The starting design was a nanobody (VHH) set against a largely helical face of the CI repressor from Gluconacetobacter. Residues are numbered sequentially along each chain, not by an antibody convention.

Target sequence: MDVSSIIKRAGGVVAVARAINRHPSTISGWRRVPAEVAVDVAQLAGLEPSDIRPDVFRDPKSLAHGEIAA

Starting nanobody: QVQLQESGGGLEQAGDSLRLSCAASGLRFGLIAMGWFRQAPGKEREFVAYINLLLDTIYYTNSVKGRFTISRDNAKNTVYLQMNSLKPEDTAVYYCARGYAGGDPYDEDDYNYWGQGTQVTVSS

Predicted structure:
């Protein structure tokens, strides 16, 4: 799912900017959702963080076997 | 995971009032976009009320406008549906649901978490 679709699901650029305390121009300039706000944006968009940043967050389903200890 | 728990359903007489509660847990933004739906026996589930705190919007289906009020309590992480001037036509299982902030309030497919439902029965 591309970043513009994620932002639309999360309520649009202005709404996301308000929710995570950023300028709208920061949101509109994203090439991908930054890892530091991926959990918050995922909650707004009705997604898992792994749907947005799979390079940072593991899919809970992929942890069925071989669970990783911290 | 978001968990939603409805409560407050029961048997009422026409003209009475009832308040439904929906407690949400597990998320910072769990209450941002919340809706109430209802399903009467043999009918499709229908939209009742919606609140979006990020977009500052509240919607009601026409048949409940002026009688039902959706609200929330931030301290209790709970959304309420105050149901006044109840009619027999309000008899249904009421569900609370959590949607994504940019979703269509009327589209059930835009809600990703649902409560188990609470029965409301209104006798004439």
């Amino acid at each position: 799912m591309d970043v513009s679709s994620i932002i639309k699901r999360a309520g649009g650029v202005v709404a996301v900017a308000r929710a995570i305390n950023r300028h709208p121009s920061t949101i509109s300039g994203w090439r991908r959702v930054p890892a530091e706000v991926a959990v918050d944006v995922a909650q707004l968009a009705g997604l898992e963080p792994s749907d947005i940043r799979p390079d940072v967050f593991r899919d809970p389903k992929s942890l069925a076997h071989g669970e990783i200890a911290a | 995971q978001v968990q939603l728990q409805e409560s407050g359903g029961g048997l009422e007489q026409a003209g009475d009032s009832l308040r439904l509660s929906c407690a949400a847990s597990g998320l910072r933004f769990g209450l941002i976009a919340m809706g109430w739906f209802r399903q009467a026996p043999g009918k499709e589930r229908e939209f009742v009320a919606y609140i979006n705190l990020l977009l500052d919007t509240i919607y009601y289906t026409n048949s409940v406008k002026g009688r039902f009020t959706i609200s929330r309590d931030n301290a209790k992480n709970t959304v309420y549906l105050q149901m006044n001037s109840l009619k027999p036509e309000d008899t249904a299982v009421y569900y609370c649901a959590r949607g994504y902030a940019g979703g269509d309030p009327y589209d059930e497919d835009d809600y990703n978490y649902w409560g188990q439902g609470t029965q409301v029965t209104v006798s004439s």

All structures and outcomes described here were predicted by a model, and none was tested experimentally. In CDR1, Leu27 lay against target Gln43, Arg28 formed a salt bridge with target Asp40, and Ile32 touched target Leu44. Phe29 rested on the target's Ala19, Asp40, Gln43 and Leu44, and both Arg28 and Phe29 made backbone hydrogen bonds to Gln43. In CDR2, Leu54 covered target Ala15 and Ala19 and made a backbone hydrogen bond to target Arg18, which also paired with binder Asp56. In CDR3, Arg98 bonded to the backbone of target Gln43, Tyr100 lay on target Arg9 and Ala45, and Ala101 met target Ala10 and Leu44. Main-chain hydrogen bonds joined Ala101 to Leu44 and binder Gly102 to Arg9. Each mutant was compared with the parent sequence, meaning the best design up to that point.

Given A101I in CDR3, the model expected improved binding. Isoleucine kept alanine's contacts with target Ala10 and Leu44, including the main-chain hydrogen bond, and also reached target Gly11. Its branched hydrocarbon probably filled space that a methyl group had left open beside these nonpolar residues. Elsewhere, binder Arg28 and Leu54 gained packing on target Asp40 and Arg18 respectively, while Leu27's contact and Phe29's hydrogen bond with target Gln43 were lost. The mutant became the parent sequence.

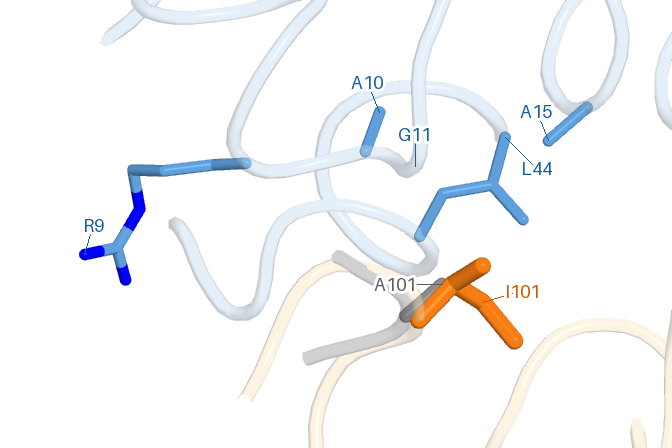
The A101I change beside target Ala10, Gly11 and Leu44, with the old side chain in gray, the new one in orange and target residues in blue. In every panel, a dashed line is a polar contact in that particular model; a bond that most other predictions lack is treated as absent in the text.

For R98T, at the base of CDR3, the prediction was that binding improved. Arginine had donated a hydrogen bond to the backbone of target Gln43, whereas threonine made no lasting contact with the target. Binder Leu27 returned to Gln43, and Arg28 shifted its packing from target Asp40 to Val39. Removing a long, charged side chain may have let CDR1 settle, though the contacts did not establish this. The change was carried forward.

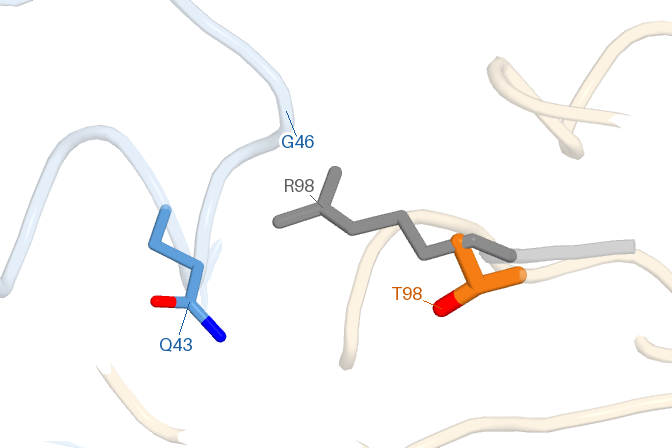
The R98T change with target Gln43 and Gly46.

Taken alone, G102Y in CDR3 was predicted to bind far less tightly than the parent sequence. Glycine had made a main-chain hydrogen bond to target Arg9, but with tyrosine the model could not place the nanobody reliably. So close an approach between backbones may leave little room for a side chain, or may need a conformation that glycine adopts most easily. Gly102 was retained.

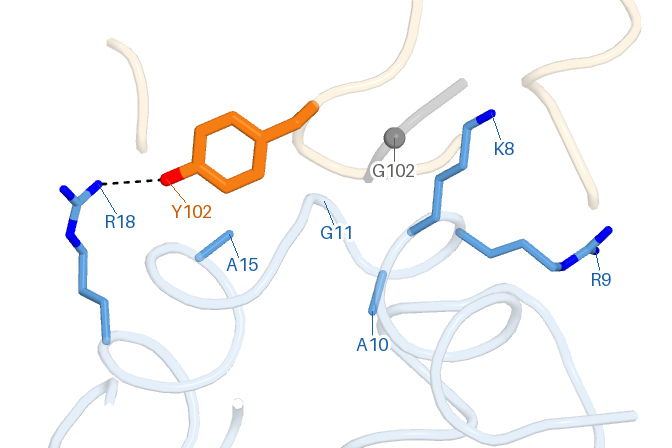
The G102Y change near target Lys8, Arg9, Ala10 and Gly11.

With I101L, the model expected greatly diminished binding. Isoleucine had fitted against target Ala10, Gly11 and Leu44, while the leucine mutant yielded no dependable complex. The two residues are equal in size and similarly hydrophobic, but leucine branches one carbon farther from the backbone, which suggested that shape mattered at this site. The change was discarded.

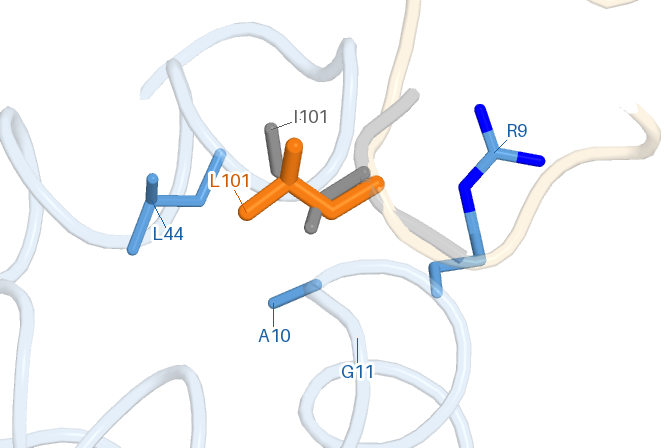
The I101L change with target Arg9, Ala10, Gly11 and Leu44.

The prediction for G102P was that binding deteriorated sharply. Glycine's main-chain bond to target Arg9 gave way to an uncertain arrangement of the two proteins. Proline lacks an amide hydrogen and restricts the backbone, but since tyrosine had also fared badly, the simplest inference was that the position needed glycine's small size or flexibility. The parent sequence was unchanged.

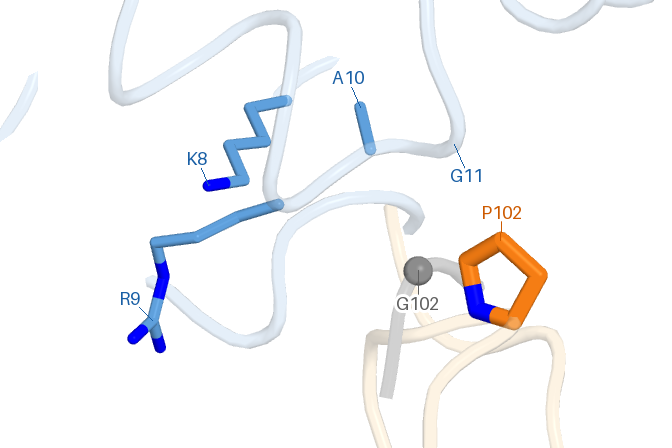
The G102P mutant laid onto the earlier design's pose, beside target Lys8, Arg9, Ala10 and Gly11.

On its own, L55F in CDR2 appeared likely to bind much more weakly than the parent sequence in the model. Leucine had only grazed target Gly11 and Ala15, whereas phenylalanine pressed against Val14, Ala15 and Arg18. Binder Arg28 regained packing on target Asp40, but Phe29 lost target Ala19. The ring may have been accommodated at a cost to the fit elsewhere, although these contacts did not explain so large a decline. Leu55 was kept.

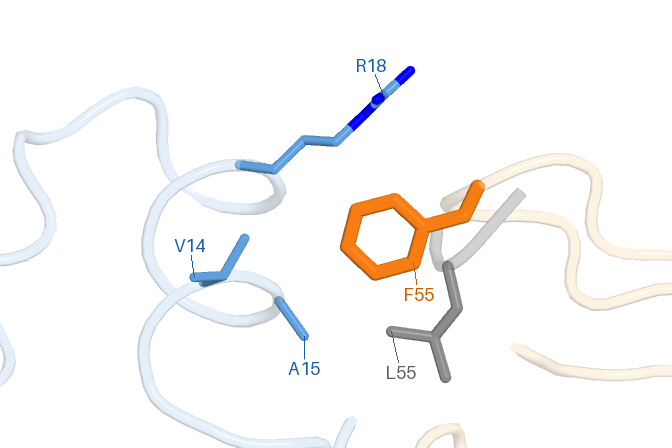
The L55F change with target Val14, Ala15 and Arg18, the old binder laid onto the new pose.

Given L53S and D56G together in CDR2, the model expected diminished binding. Neither leucine nor serine at position 53 touched the target consistently. Asp56 by then only brushed target Arg18, and glycine lost even that contact. Removing a negative charge near the arginine, or loosening the loop, could have been responsible, but the two changes were not separated. Neither was adopted.

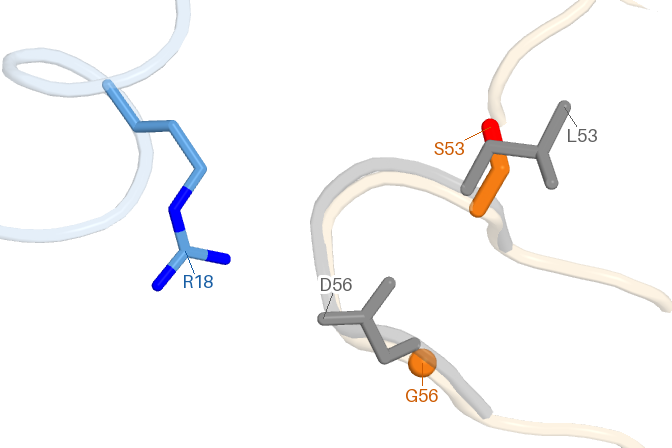
The L53S and D56G changes with target Arg18.

For I32F in CDR1, predicted binding held about steady. Isoleucine had been in marginal contact with target Leu44, and phenylalanine packed against it more fully, but binder Phe29 lost its contact with target Ala19. One hydrophobic contact may simply have been traded for another. The parent sequence kept Ile32.

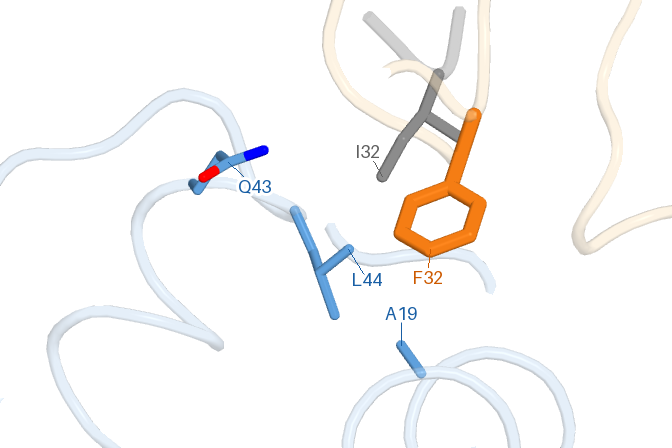
The I32F change with target Ala19, Gln43 and Leu44.

By itself, the reversion I101A was predicted to bind less tightly than the parent sequence. Alanine preserved the main-chain hydrogen bond to target Leu44 but gave up isoleucine's packing on Ala10, Gly11 and Leu44. Together with the leucine result, this implied that the site favored both the bulk of isoleucine and its branch close to the backbone. Ile101 remained.

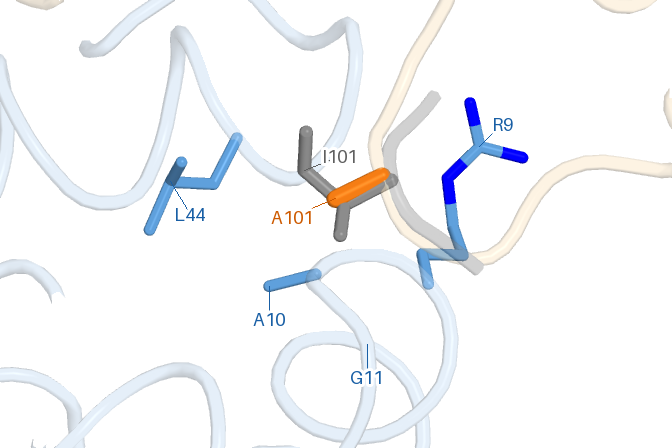
The I101A change with target Arg9, Ala10, Gly11 and Leu44.

With Y100W and N112Q combined in CDR3, the model expected stronger binding. Tryptophan lay on target Arg9, Ala45 and Gly46, as tyrosine had, but offered a broader ring. Asparagine had scarcely reached Gly46, whereas glutamine, one methylene longer, rested against it and hydrogen-bonded to its backbone. Binder Leu55 also gained contact with target Gly11. The larger aromatic surface and the longer polar reach were both plausible contributors, and neither could be credited alone. Both changes entered the parent sequence.

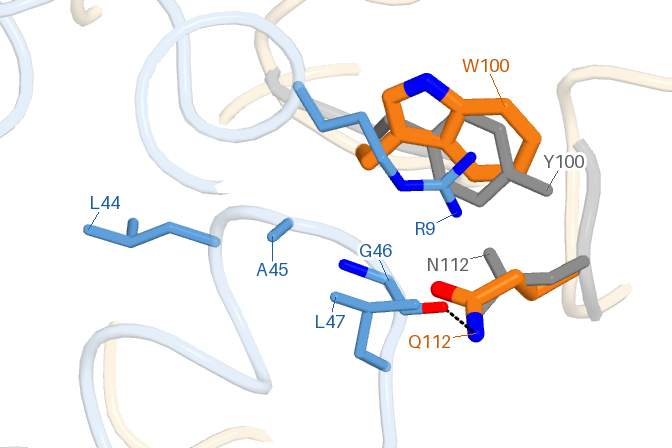
The Y100W and N112Q changes with target Arg9, Leu44, Ala45 and Gly46.

The prediction for F29Y in CDR1 was a steep deterioration in binding. Phenylalanine had sat on target Ala19, Asp40 and Leu44, but the tyrosine mutant had no well-defined position on the target. The added hydroxyl may have been too bulky or too polar for this partly hydrophobic patch. The change was not kept.

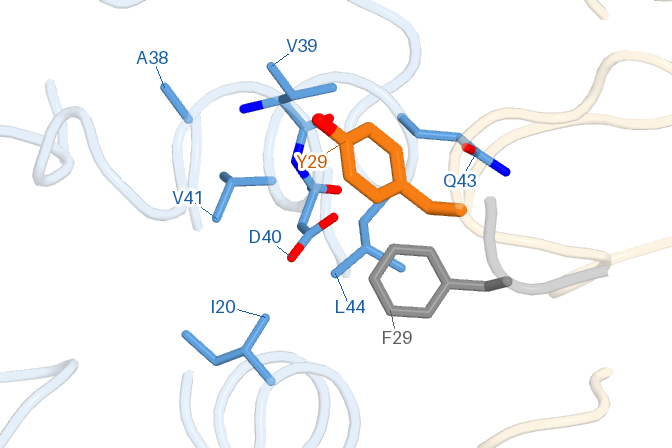
The F29Y mutant laid onto the earlier design's pose, near target Ile20, Asp40, Gln43 and Leu44.

Taken as a pair, F29W and I32L in CDR1 were predicted to bind far less tightly than the parent sequence. Phe29 had covered target Ala19, Asp40 and Leu44, and Ile32 had lightly touched Leu44, but the mutant could not be docked with any certainty. Poor tolerance of a larger ring at position 29 would agree with the tyrosine result, although a contribution from Leu32 could not be excluded. Both changes were set aside.

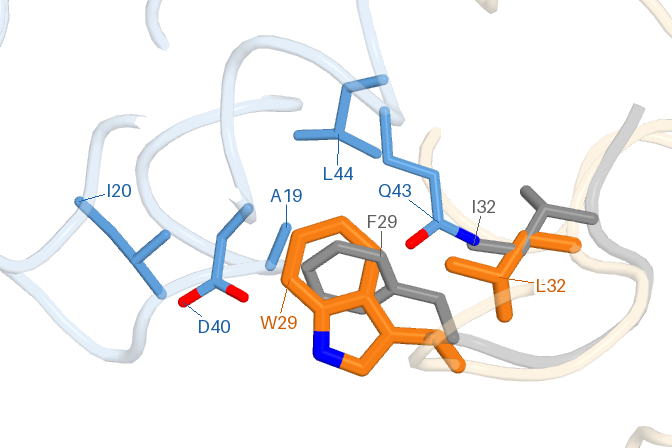
The F29W and I32L changes with target Ala19, Ile20, Asp40, Gln43 and Leu44.

Given F29Y with Q112N, the model expected greatly diminished binding. The changes altered the ring lying on target Ala19, Asp40 and Leu44 and shortened the side chain bonded to target Gly46, and no trustworthy complex emerged. Because F29Y alone had done the same, this mutant said little about position 112. The parent sequence stood.

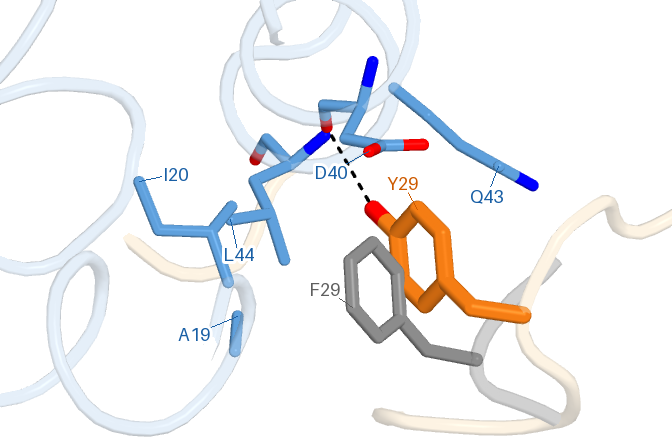
The F29Y change with target Ala19, Ile20, Asp40, Gln43 and Leu44.

For L54V in CDR2, predicted binding improved. Valine still covered target Ala15 and Ala19, but gave up leucine's packing and backbone hydrogen bond with target Arg18. The contacts of CDR1 also shifted: Leu31 came to rest on target Ala19, Asp40 and Leu44, while Phe29 left Ala19 and Asp40, and Arg28 left Val39. The shorter side chain may have let the nanobody seat differently, bringing Leu31 onto the patch that Phe29 had occupied. This mutant became the parent sequence.

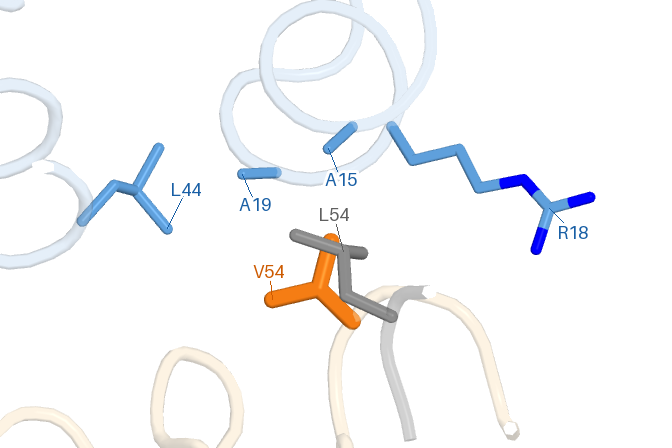
The L54V change with target Ala15, Arg18, Ala19 and Leu44.

Taken alone, L31V in CDR1 was expected to bind much less tightly than the parent sequence. Leucine had spanned target Ala19, Asp40 and Leu44 and made a backbone hydrogen bond to Gln43, whereas valine left the placement of the nanobody unresolved. Being shorter and branched nearer the backbone, valine probably could not bridge the same surface. Leu31 was retained.

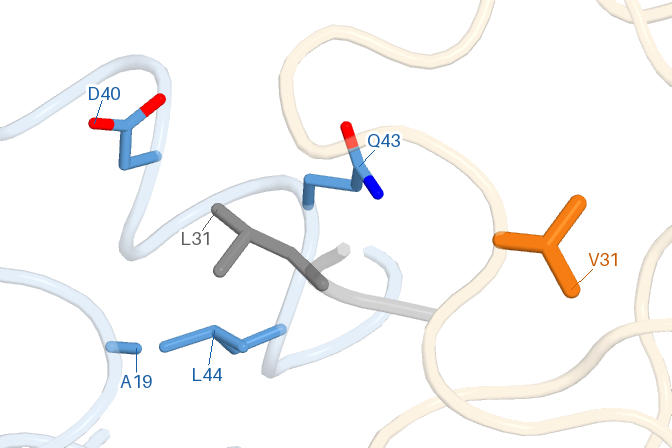
The L31V mutant laid onto the earlier design's pose, with target Ala19, Asp40, Gln43 and Leu44.

With L27F in CDR1, the model expected a large loss of binding. Phenylalanine lay against target Gln43 as leucine had, and binder Val54 gained contact with target Arg18. These contacts did not account for the outcome, and the change was not adopted.

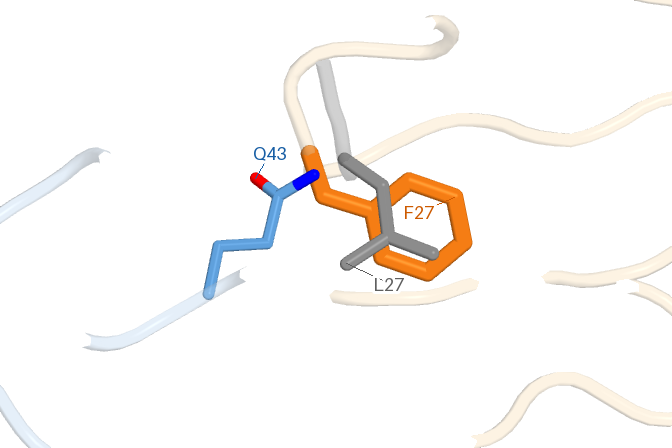
The L27F change with target Gln43.

The best design overall carried L54V, R98T, Y100W, A101I and N112Q. It was predicted to bind far better than the starting design, and its interface was modelled with confidence.

Final nanobody: QVQLQESGGGLEQAGDSLRLSCAASGLRFGLIAMGWFRQAPGKEREFVAYINLVLDTIYYTNSVKGRFTISRDNAKNTVYLQMNSLKPEDTAVYYCATGWIGGDPYDEDDYQYWGQGTQVTVSS

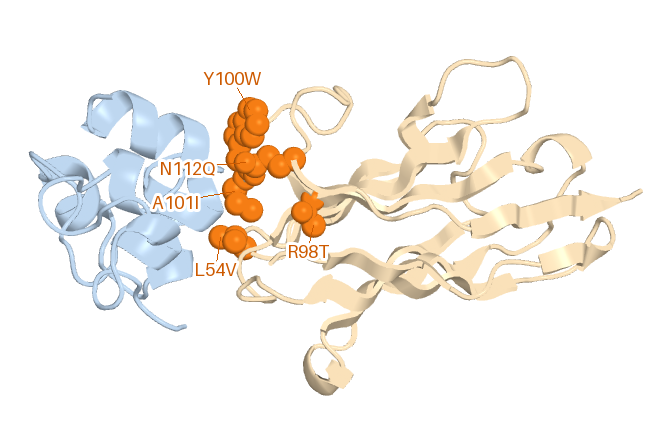
The whole final complex, with the target in pale blue, the binder in pale orange and side chains differing from the start as orange spheres.

The predictions favored a binder that covered the target's small nonpolar patches with closely fitted aliphatic side chains: Ile101 on Ala10, Gly11 and Leu44, Leu31 on Ala19 and Leu44 beside Asp40, and Val54 and Leu55 around Ala15. Polar anchors accompanied these, namely the salt bridge from binder Arg28 to Asp40, backbone hydrogen bonds from Arg28 and Leu31 to Gln43, and main-chain bonds from Ile101 to Leu44 and from Gly102 to Arg9. A broad aromatic at binder position 100, over Arg9 and Ala45, and a glutamine at 112, reaching Gly46, were favored as a pair, and threonine was preferred to arginine at 98.

On the binder, the predictions argued against replacing Gly102, placing leucine or alanine at 101, shortening Leu31, enlarging Phe29, introducing phenylalanine at 27 or 55, or making L53S and D56G together. In the model, this target rewarded side chains of the appropriate length and branching more consistently than it rewarded added bulk.